Fitting an antibody to a loop and helix on a DUF5753 protein

This site asks a binder to solve two chemical problems at once. An extended loop offers backbone hydrogen-bonding groups among a few hydrophobic side chains, while the helical surface beside it mixes acidic and basic residues that need suitably placed partners. The target is a DUF5753 domain-containing protein from Actinomadura, possibly just one domain of it. All structures and binding effects described here are computed, and none has been measured.

Target sequence: MSAATKTATAKTCPAWCAGDHADSADYRHHQGRGITPTFGLYASISWSEPLTATARAMDAGPKVFFKVGDGSLSLTAQQATDLAEVMEELERDDAAGLLRDMVARIERAS

Starting antibody Fv: VH: QVQLQESGPGLVAPSQSLSITCTVSGFSHSYSIYNWVRQPPGKGLEWLGMISNTGITAYNSALKSRLSISKDNSKSQVFLKMNSLHTDDTARYYCARRTQRGMTYWGQGTTVTVSS VL: DIVLTQSPASLSASVGETVTITCRASGNIEDNLAWYQQKQGKSPQLLVYYVDFLLDGVPSRFSGSGSGTQYSLKINSLQPDDFGSYYCQHVGDTPTFGGGTKLEIK

A model of the two together, with the target as the first chain:
Amino acid sequence: MSAATKTATAKTCPAWCAGDHADSADYRHHQGRGITPTFGLYASISWSEPLTATARAMDAGPKVFFKVGDGSLSLTAQQATDLAEVMEELERDDAAGLLRDMVARIERAS
Amino acid sequence: QVQLQESGPGLVAPSQSLSITCTVSGFSHSYSIYNWVRQPPGKGLEWLGMISNTGITAYNSALKSRLSISKDNSKSQVFLKMNSLHTDDTARYYCARRTQRGMTYWGQGTTVTVSS
Amino acid sequence: DIVLTQSPASLSASVGETVTITCRASGNIEDNLAWYQQKQGKSPQLLVYYVDFLLDGVPSRFSGSGSGTQYSLKINSLQPDDFGSYYCQHVGDTPTFGGGTKLEIK
Repeated sequence: MSAATKTATAKTCPAWCAGDHADSADYRHHQGRGITPTFGLYASISWSEPLTATARAMDAGPKVFFKVGDGSLSLTAQQATDLAEVMEELERDDAAGLLRDMVARIERAS
Repeated sequence: QVQLQESGPGLVAPSQSLSITCTVSGFSHSYSIYNWVRQPPGKGLEWLGMISNTGITAYNSALKSRLSISKDNSKSQVFLKMNSLHTDDTARYYCARRTQRGMTYWGQGTTVTVSS
Repeated sequence: DIVLTQSPASLSASVGETVTITCRASGNIEDNLAWYQQKQGKSPQLLVYYVDFLLDGVPSRFSGSGSGTQYSLKINSLQPDDFGSYYCQHVGDTPTFGGGTKLEIK
């Protein structure tokens, strides 16, 4: 990869992306495959990559979709990190670890 | 440091029952998930079953009728029972602690020989 | 139940060679795929999780790849310490192991 290709992130899928995009004029929707480490836990990553300047101004970055039991949340990386801390206090190390692993997966793709 | 140690009978006669204890030390929380895995001599790994943090069990479908997994959180122990033993059940039996990444912590295993 | 088929069942290779071990799943397992190494006489050790994440301390010459039903473990520039058996695993509610691949020194 040349130095010029290192800056062309809009055309490159994040490493976690499954490659099946649903695009609109303003966004390319990236979806990662899910991880189900044990009963009642699930996580995946998604990102609506902005394709216009207006969309880029609104971009909150990739999100962690997180399920525990019947509940689900769509979290920024910071929110996932904050929730992991709460899960550690509740001795749910499995849930905390999954959240932190998803944040690490996001960060490695940046 | 999480450590796991299996303790079993060594030699068991056919048609009898096998009981193995996994003793867990280190920072083991009640929300830990433990698995049993066996390996016959010279063969591959076979998952037997698990017990979840809330006591939910799941078993290898081919062996389910003969298996029982339980735990005693106060003693940090997990138990495997297998009934109606055959010589084919001769194997090294492992306990393993599962994390969100997989079976990250393994005991050294205990060998059980089923022979008359 | 998910069935994992590993190939090859055994493989002979020399130090310095690159080898690839494959694992095929009977259904879509998403990113719930792990690889374990077992050296002769030792307990299995987790190497790779979530298809392509290396556990801390695993050399970068190991790499995982794949999606859906087809997965691979690649070992570049084999070292003496890499010989042993390798198992893929579907990590789910009822985890299952592949049949294993024995990697022997040539």

Numbering runs sequentially along each chain. Residues labelled heavy-chain or light-chain are the antibody's, and all others are the target's. Each trial is compared with the baseline, the best design so far.

Trial 1 combines heavy-chain Q100N with light-chain E30G. Heavy-chain Gln100 lies against Pro37, Gly97 and Leu98 and hydrogen-bonds to Asp101, while light-chain Glu30 rests on Gly34. The pair is predicted to be strongly deleterious. No reliable binding pose emerges, and the cost of shortening the amide cannot be separated from that of removing the glutamate.

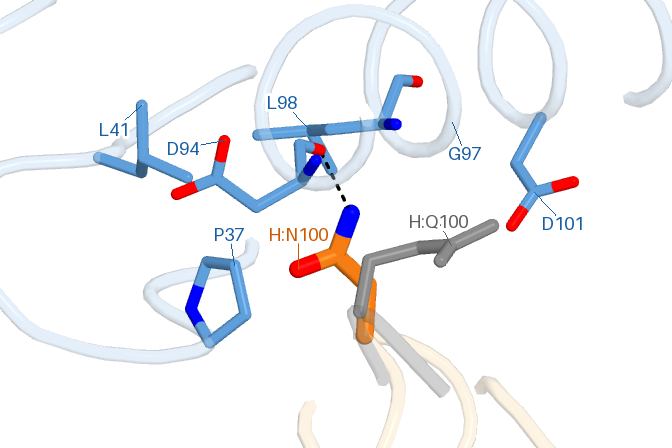
Heavy-chain Q100N near Pro37, Gly97, Leu98 and Asp101, with the old side chain gray, the new one orange and target residues blue. Here and below, any dashes link polar atoms that lie close in one sampled model; only those that persist from model to model count as bonds in the text.

Trial 2 makes heavy-chain M50L+I56R+R101F and light-chain E30D. Heavy-chain Met50 and Ile56 both touch Phe39, heavy-chain Arg101 forms a salt bridge with Asp101, and light-chain Glu30 meets Gly34. The predicted effect is severely deleterious, and the complex is too uncertain to read. Phenylalanine cannot replace the salt bridge, a plausible cost, though any of the swaps could contribute.

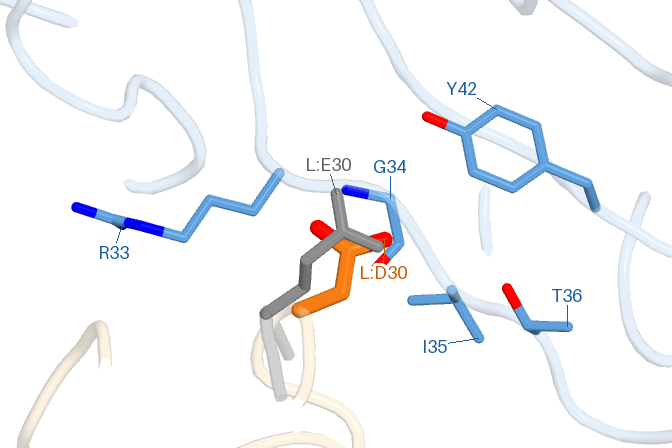
Light-chain E30D, overlaid on the baseline pose, near Arg33, Gly34 and Thr36.

Trial 3 joins heavy-chain Q100N to light-chain E30G+V91L+P95S. The first two sites have the contacts seen in trial 1. Light-chain Val91 grazes Thr36 and Pro37, and light-chain Pro95 has no lasting contact. This set is also predicted to be strongly deleterious, with no trustworthy pose. The added CDR-L3 swaps evidently fail to rescue the original pair.

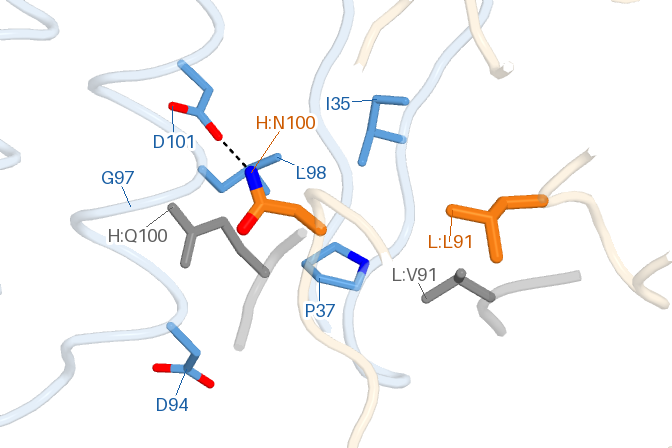
Heavy-chain Q100N and light-chain V91L near Ile35, Pro37, Leu98 and Asp101.

Trial 4 is heavy-chain M103F, at a CDR-H3 methionine with no stable target contact. Even alone, it is predicted to be highly deleterious, and the antibody no longer docks convincingly. Contacts do not explain this, but a rigid ring may disturb the packing that supports the loop.

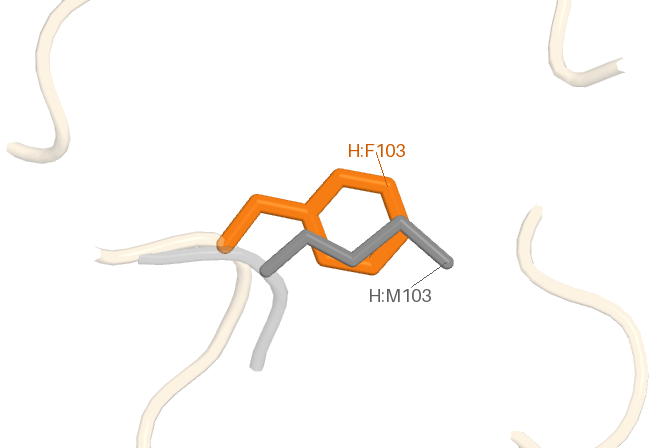
Heavy-chain M103F, with no target residue close enough to draw.

Trial 5 makes heavy-chain H29R+Q100N. The CDR-H1 histidine hydrogen-bonds to Asp93, and the glutamine spans Pro37, Gly97, Leu98 and Asp101. Together the swaps are predicted to be beneficial, and both enter the baseline. Heavy-chain Arg29 forms a salt bridge with Asp93 and reaches the Glu88 backbone, while heavy-chain Asn100 keeps Pro37 and bonds to the Asp94 backbone. Light-chain Glu30 gains hydrogen bonds to Thr36, although packing around Phe39 is lost. A long cation suits this acidic patch and may drive the gain, but neither swap is isolated.

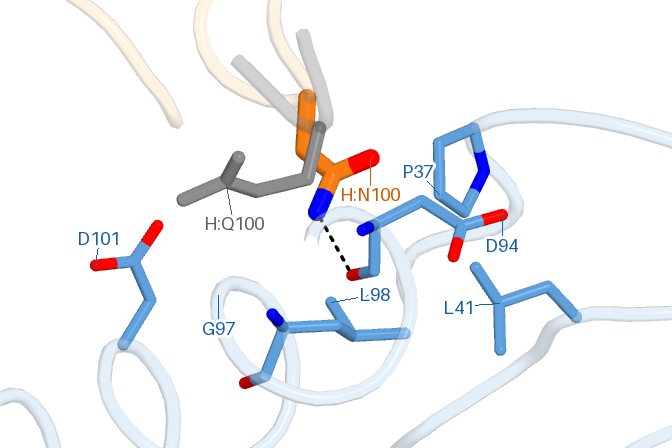
Heavy-chain Q100N near Pro37, Asp94, Gly97 and Asp101.

Trial 6 combines heavy-chain Y31I with light-chain N32D+Y50I+G92S. Heavy-chain Tyr31 now leans on Asp94. Light-chain Asn32 touches Ile35 and bonds to the Thr36 backbone, light-chain Tyr50 contacts Ile35, Asp101 and Arg105, and light-chain Gly92 skims Pro37. The prediction is strongly deleterious, without a credible pose. Possible causes include losing the tyrosine hydroxyl beside Asp101 and replacing an amide with a carboxylate that cannot donate a hydrogen bond.

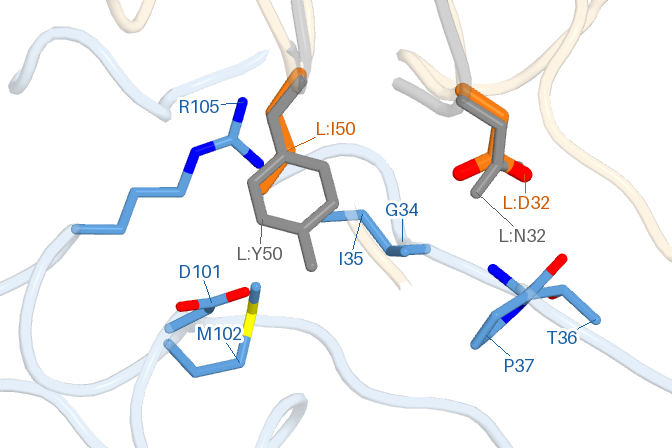
Light-chain N32D+Y50I, overlaid on the baseline pose, near Ile35, Thr36, Asp101 and Arg105.

Trial 7 makes heavy-chain R29F+Y31A, replacing the arginine that engages Glu88 and Asp93 and the tyrosine against Asp94. A large deleterious effect is predicted, and the binding mode is unresolved. Probably CDR-H1 is left with too little polar chemistry for an acidic surface.

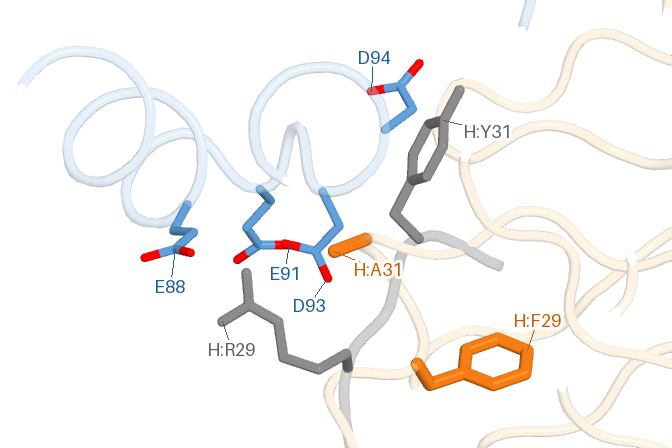
Heavy-chain R29F+Y31A near Glu88, Glu91, Asp93 and Asp94.

Trial 8 takes light-chain E30G alone. This CDR-L1 glutamate touches Gly34 and hydrogen-bonds to both the side chain and backbone of Thr36. Its removal is predicted to be deleterious. Glycine makes no persistent contact, and neighbouring light-chain Asp31 loses its backbone bond to Gly34, despite some heavy-chain gains elsewhere. A more flexible CDR-L1 may hold the target loop less well, which could also have contributed in trials 1 and 3.

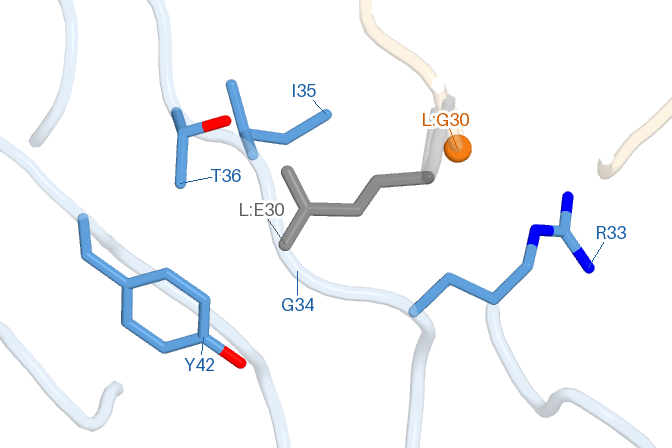
Light-chain E30G near Arg33, Gly34 and Thr36.

Trial 9 combines heavy-chain R29D+R98Q+N100G with light-chain F53S. Heavy-chain Arg29 pairs with Asp93, heavy-chain Arg98 bonds to the Pro37 backbone, and heavy-chain Asn100 contacts Pro37 and Asp94. Light-chain Phe53 covers Ala104, Arg105 and Arg108. The combination is predicted to be severely deleterious and yields no dependable pose. Charge repulsion near Asp93 and the loss of two packing side chains are likely contributors.

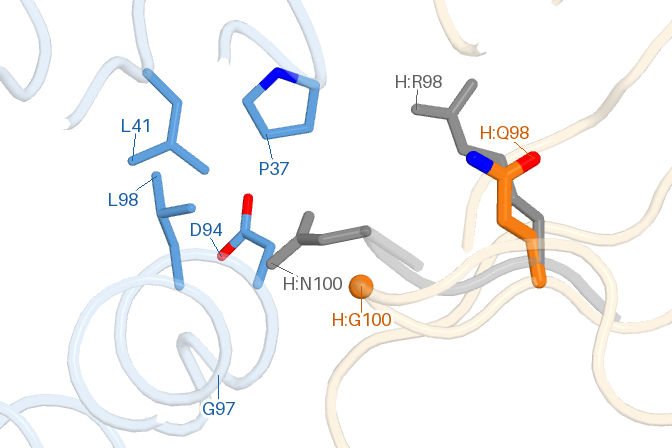
Heavy-chain R98Q+N100G, overlaid on the baseline pose, near Pro37, Asp94, Gly97 and Leu98.

Trial 10 makes heavy-chain S28T+S30T+I56R+R98Q. Of the old residues, only the arginine holds a steady contact, its bond to the Pro37 backbone. The set is predicted to be beneficial, and all four swaps are carried forward. Heavy-chain Gln98 preserves that bond, suggesting that a neutral donor suffices. Heavy-chain Arg56 packs against Phe39, as suits an arginine beside an aromatic ring. Heavy-chain Thr30 brushes Glu91, while heavy-chain Thr28 stays clear of the target. Elsewhere, heavy-chain Asn100 shifts its backbone bond from Asp94 to Gly97, and light-chain Glu30 gives up its Thr36 bonds, so those appear dispensable. No single swap can take the credit.

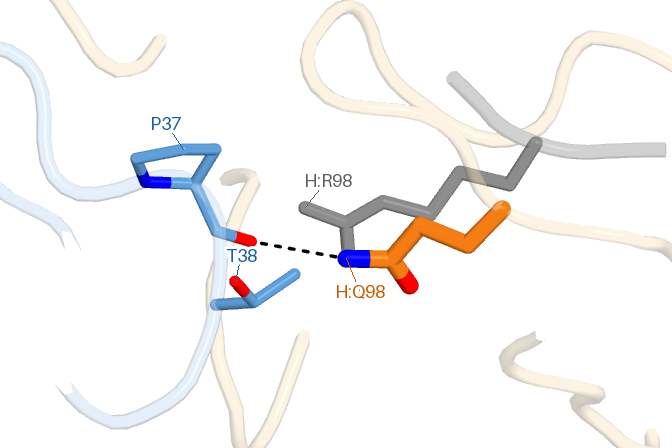
Heavy-chain R98Q near Pro37 and Thr38.

Trial 11 is heavy-chain N100S. The asparagine now nestles against Pro37, Gly97 and Leu98, hydrogen-bonding to the Gly97 backbone and to Asp101. Here the predicted effect is deleterious. Serine still touches Pro37 and Leu98 but makes neither bond, probably because its short hydroxyl cannot span the partners an amide reaches.

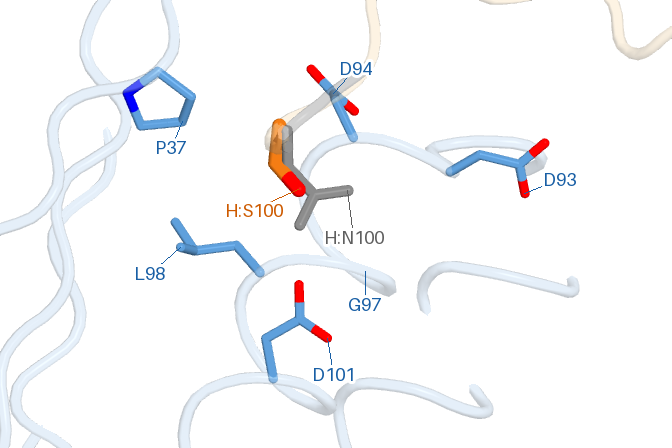
Heavy-chain N100S near Pro37, Gly97, Leu98 and Asp101.

Trial 12 is light-chain P95S, at a CDR-L3 proline that does not steadily touch the target. The swap is predicted to be neutral, and the baseline keeps proline. Serine also stays out of contact, and the loop apparently tolerates it.

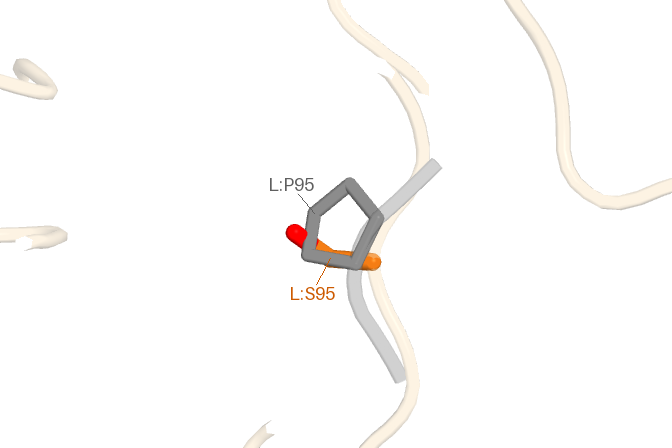
Light-chain P95S, with no target residue close enough to draw.

Trial 13 makes light-chain N32R+Y49L. The asparagine sits against Ile35 and Thr36 and bonds to the latter's backbone, while the framework tyrosine just reaches Asp101. The pair is predicted to be strongly deleterious, with no well-defined complex. Arginine may be too bulky for a position so close to the target loop, though the framework swap could matter too.

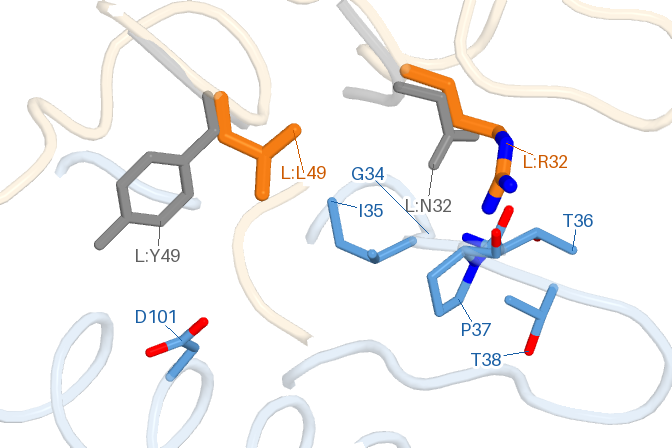
Light-chain N32R+Y49L, overlaid on the baseline pose, near Ile35, Thr36 and Asp101.

Trial 14 is heavy-chain T54D, at a CDR-H2 threonine without a regular target contact. It is predicted to be beneficial and joins the baseline. Aspartate makes no steady contact either, so the interface offers no direct explanation. An effect on loop shape or local charge is possible.

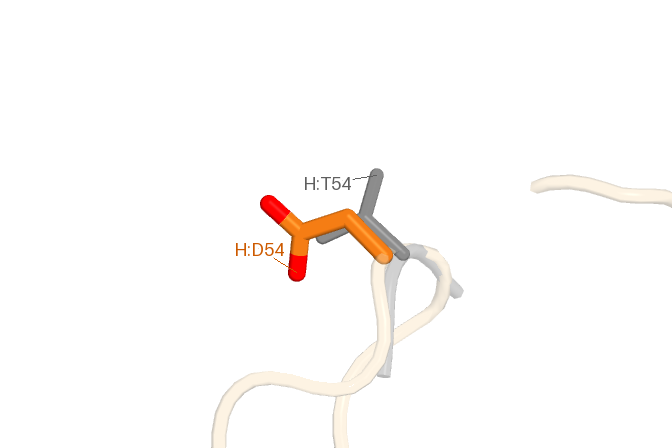
Heavy-chain T54D, with no target residue close enough to draw.

Trial 15 pairs heavy-chain Q98H with light-chain Y50W. The glutamine bonds to the Pro37 backbone. The tyrosine packs against Ile35, Asp101 and Met102, hydrogen-bonds to Asp101, and uses its backbone to engage Arg105. The predicted outcome is sharply deleterious, leaving no reliable pose. Both new rings may misplace their donors, and tryptophan may also crowd the gap between loop and helix.

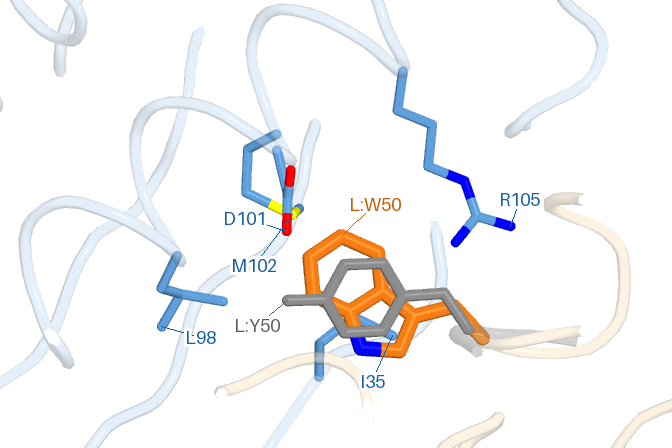
Light-chain Y50W near Ile35, Asp101, Met102 and Arg105.

The best design comes from trial 14 and carries heavy-chain S28T+H29R+S30T+T54D+I56R+R98Q+Q100N with the original light chain. It is predicted to bind far better than the start, through a confidently modelled interface.

Its sequence: VH: QVQLQESGPGLVAPSQSLSITCTVSGFTRTYSIYNWVRQPPGKGLEWLGMISNDGRTAYNSALKSRLSISKDNSKSQVFLKMNSLHTDDTARYYCARQTNRGMTYWGQGTTVTVSS VL: DIVLTQSPASLSASVGETVTITCRASGNIEDNLAWYQQKQGKSPQLLVYYVDFLLDGVPSRFSGSGSGTQYSLKINSLQPDDFGSYYCQHVGDTPTFGGGTKLEIK

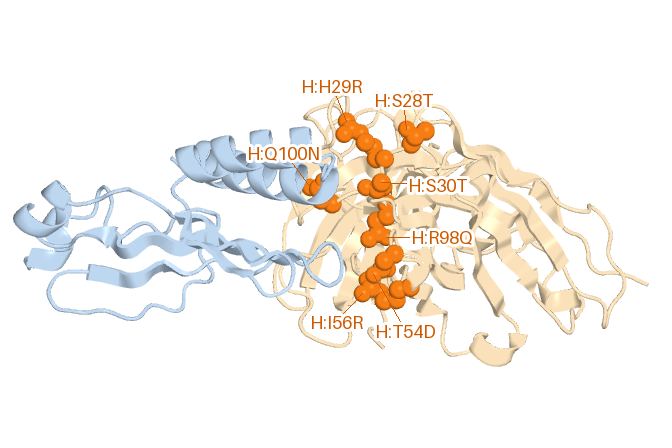
The final complex, with the target pale blue, the antibody pale orange and side chains that differ from the start as orange spheres.

Along the target loop, the predictions favor backbone recognition: light-chain Asp31 at Gly34, an amide at light-chain 32 for Thr36, a flexible donor at heavy-chain 98 for Pro37, and light-chain Asp93 at Phe39, whose ring also meets heavy-chain Arg56. On the helical side they favor matched charges, with heavy-chain Arg29 and Arg101 facing Asp93 and Asp101, and light-chain Asp31 and Asp52 facing Arg105 and Arg108. An amide at heavy-chain 100 and light-chain Tyr50 combine packing with hydrogen bonds to Asp101, and light-chain Phe53 covers the two helical arginines. Many of these preferences rest on modelled contacts or grouped swaps. Single swaps give firmer guidance: the predictions favor aspartate over threonine at heavy-chain 54, and argue against glycine at light-chain 30, serine at heavy-chain 100 and phenylalanine at heavy-chain 103.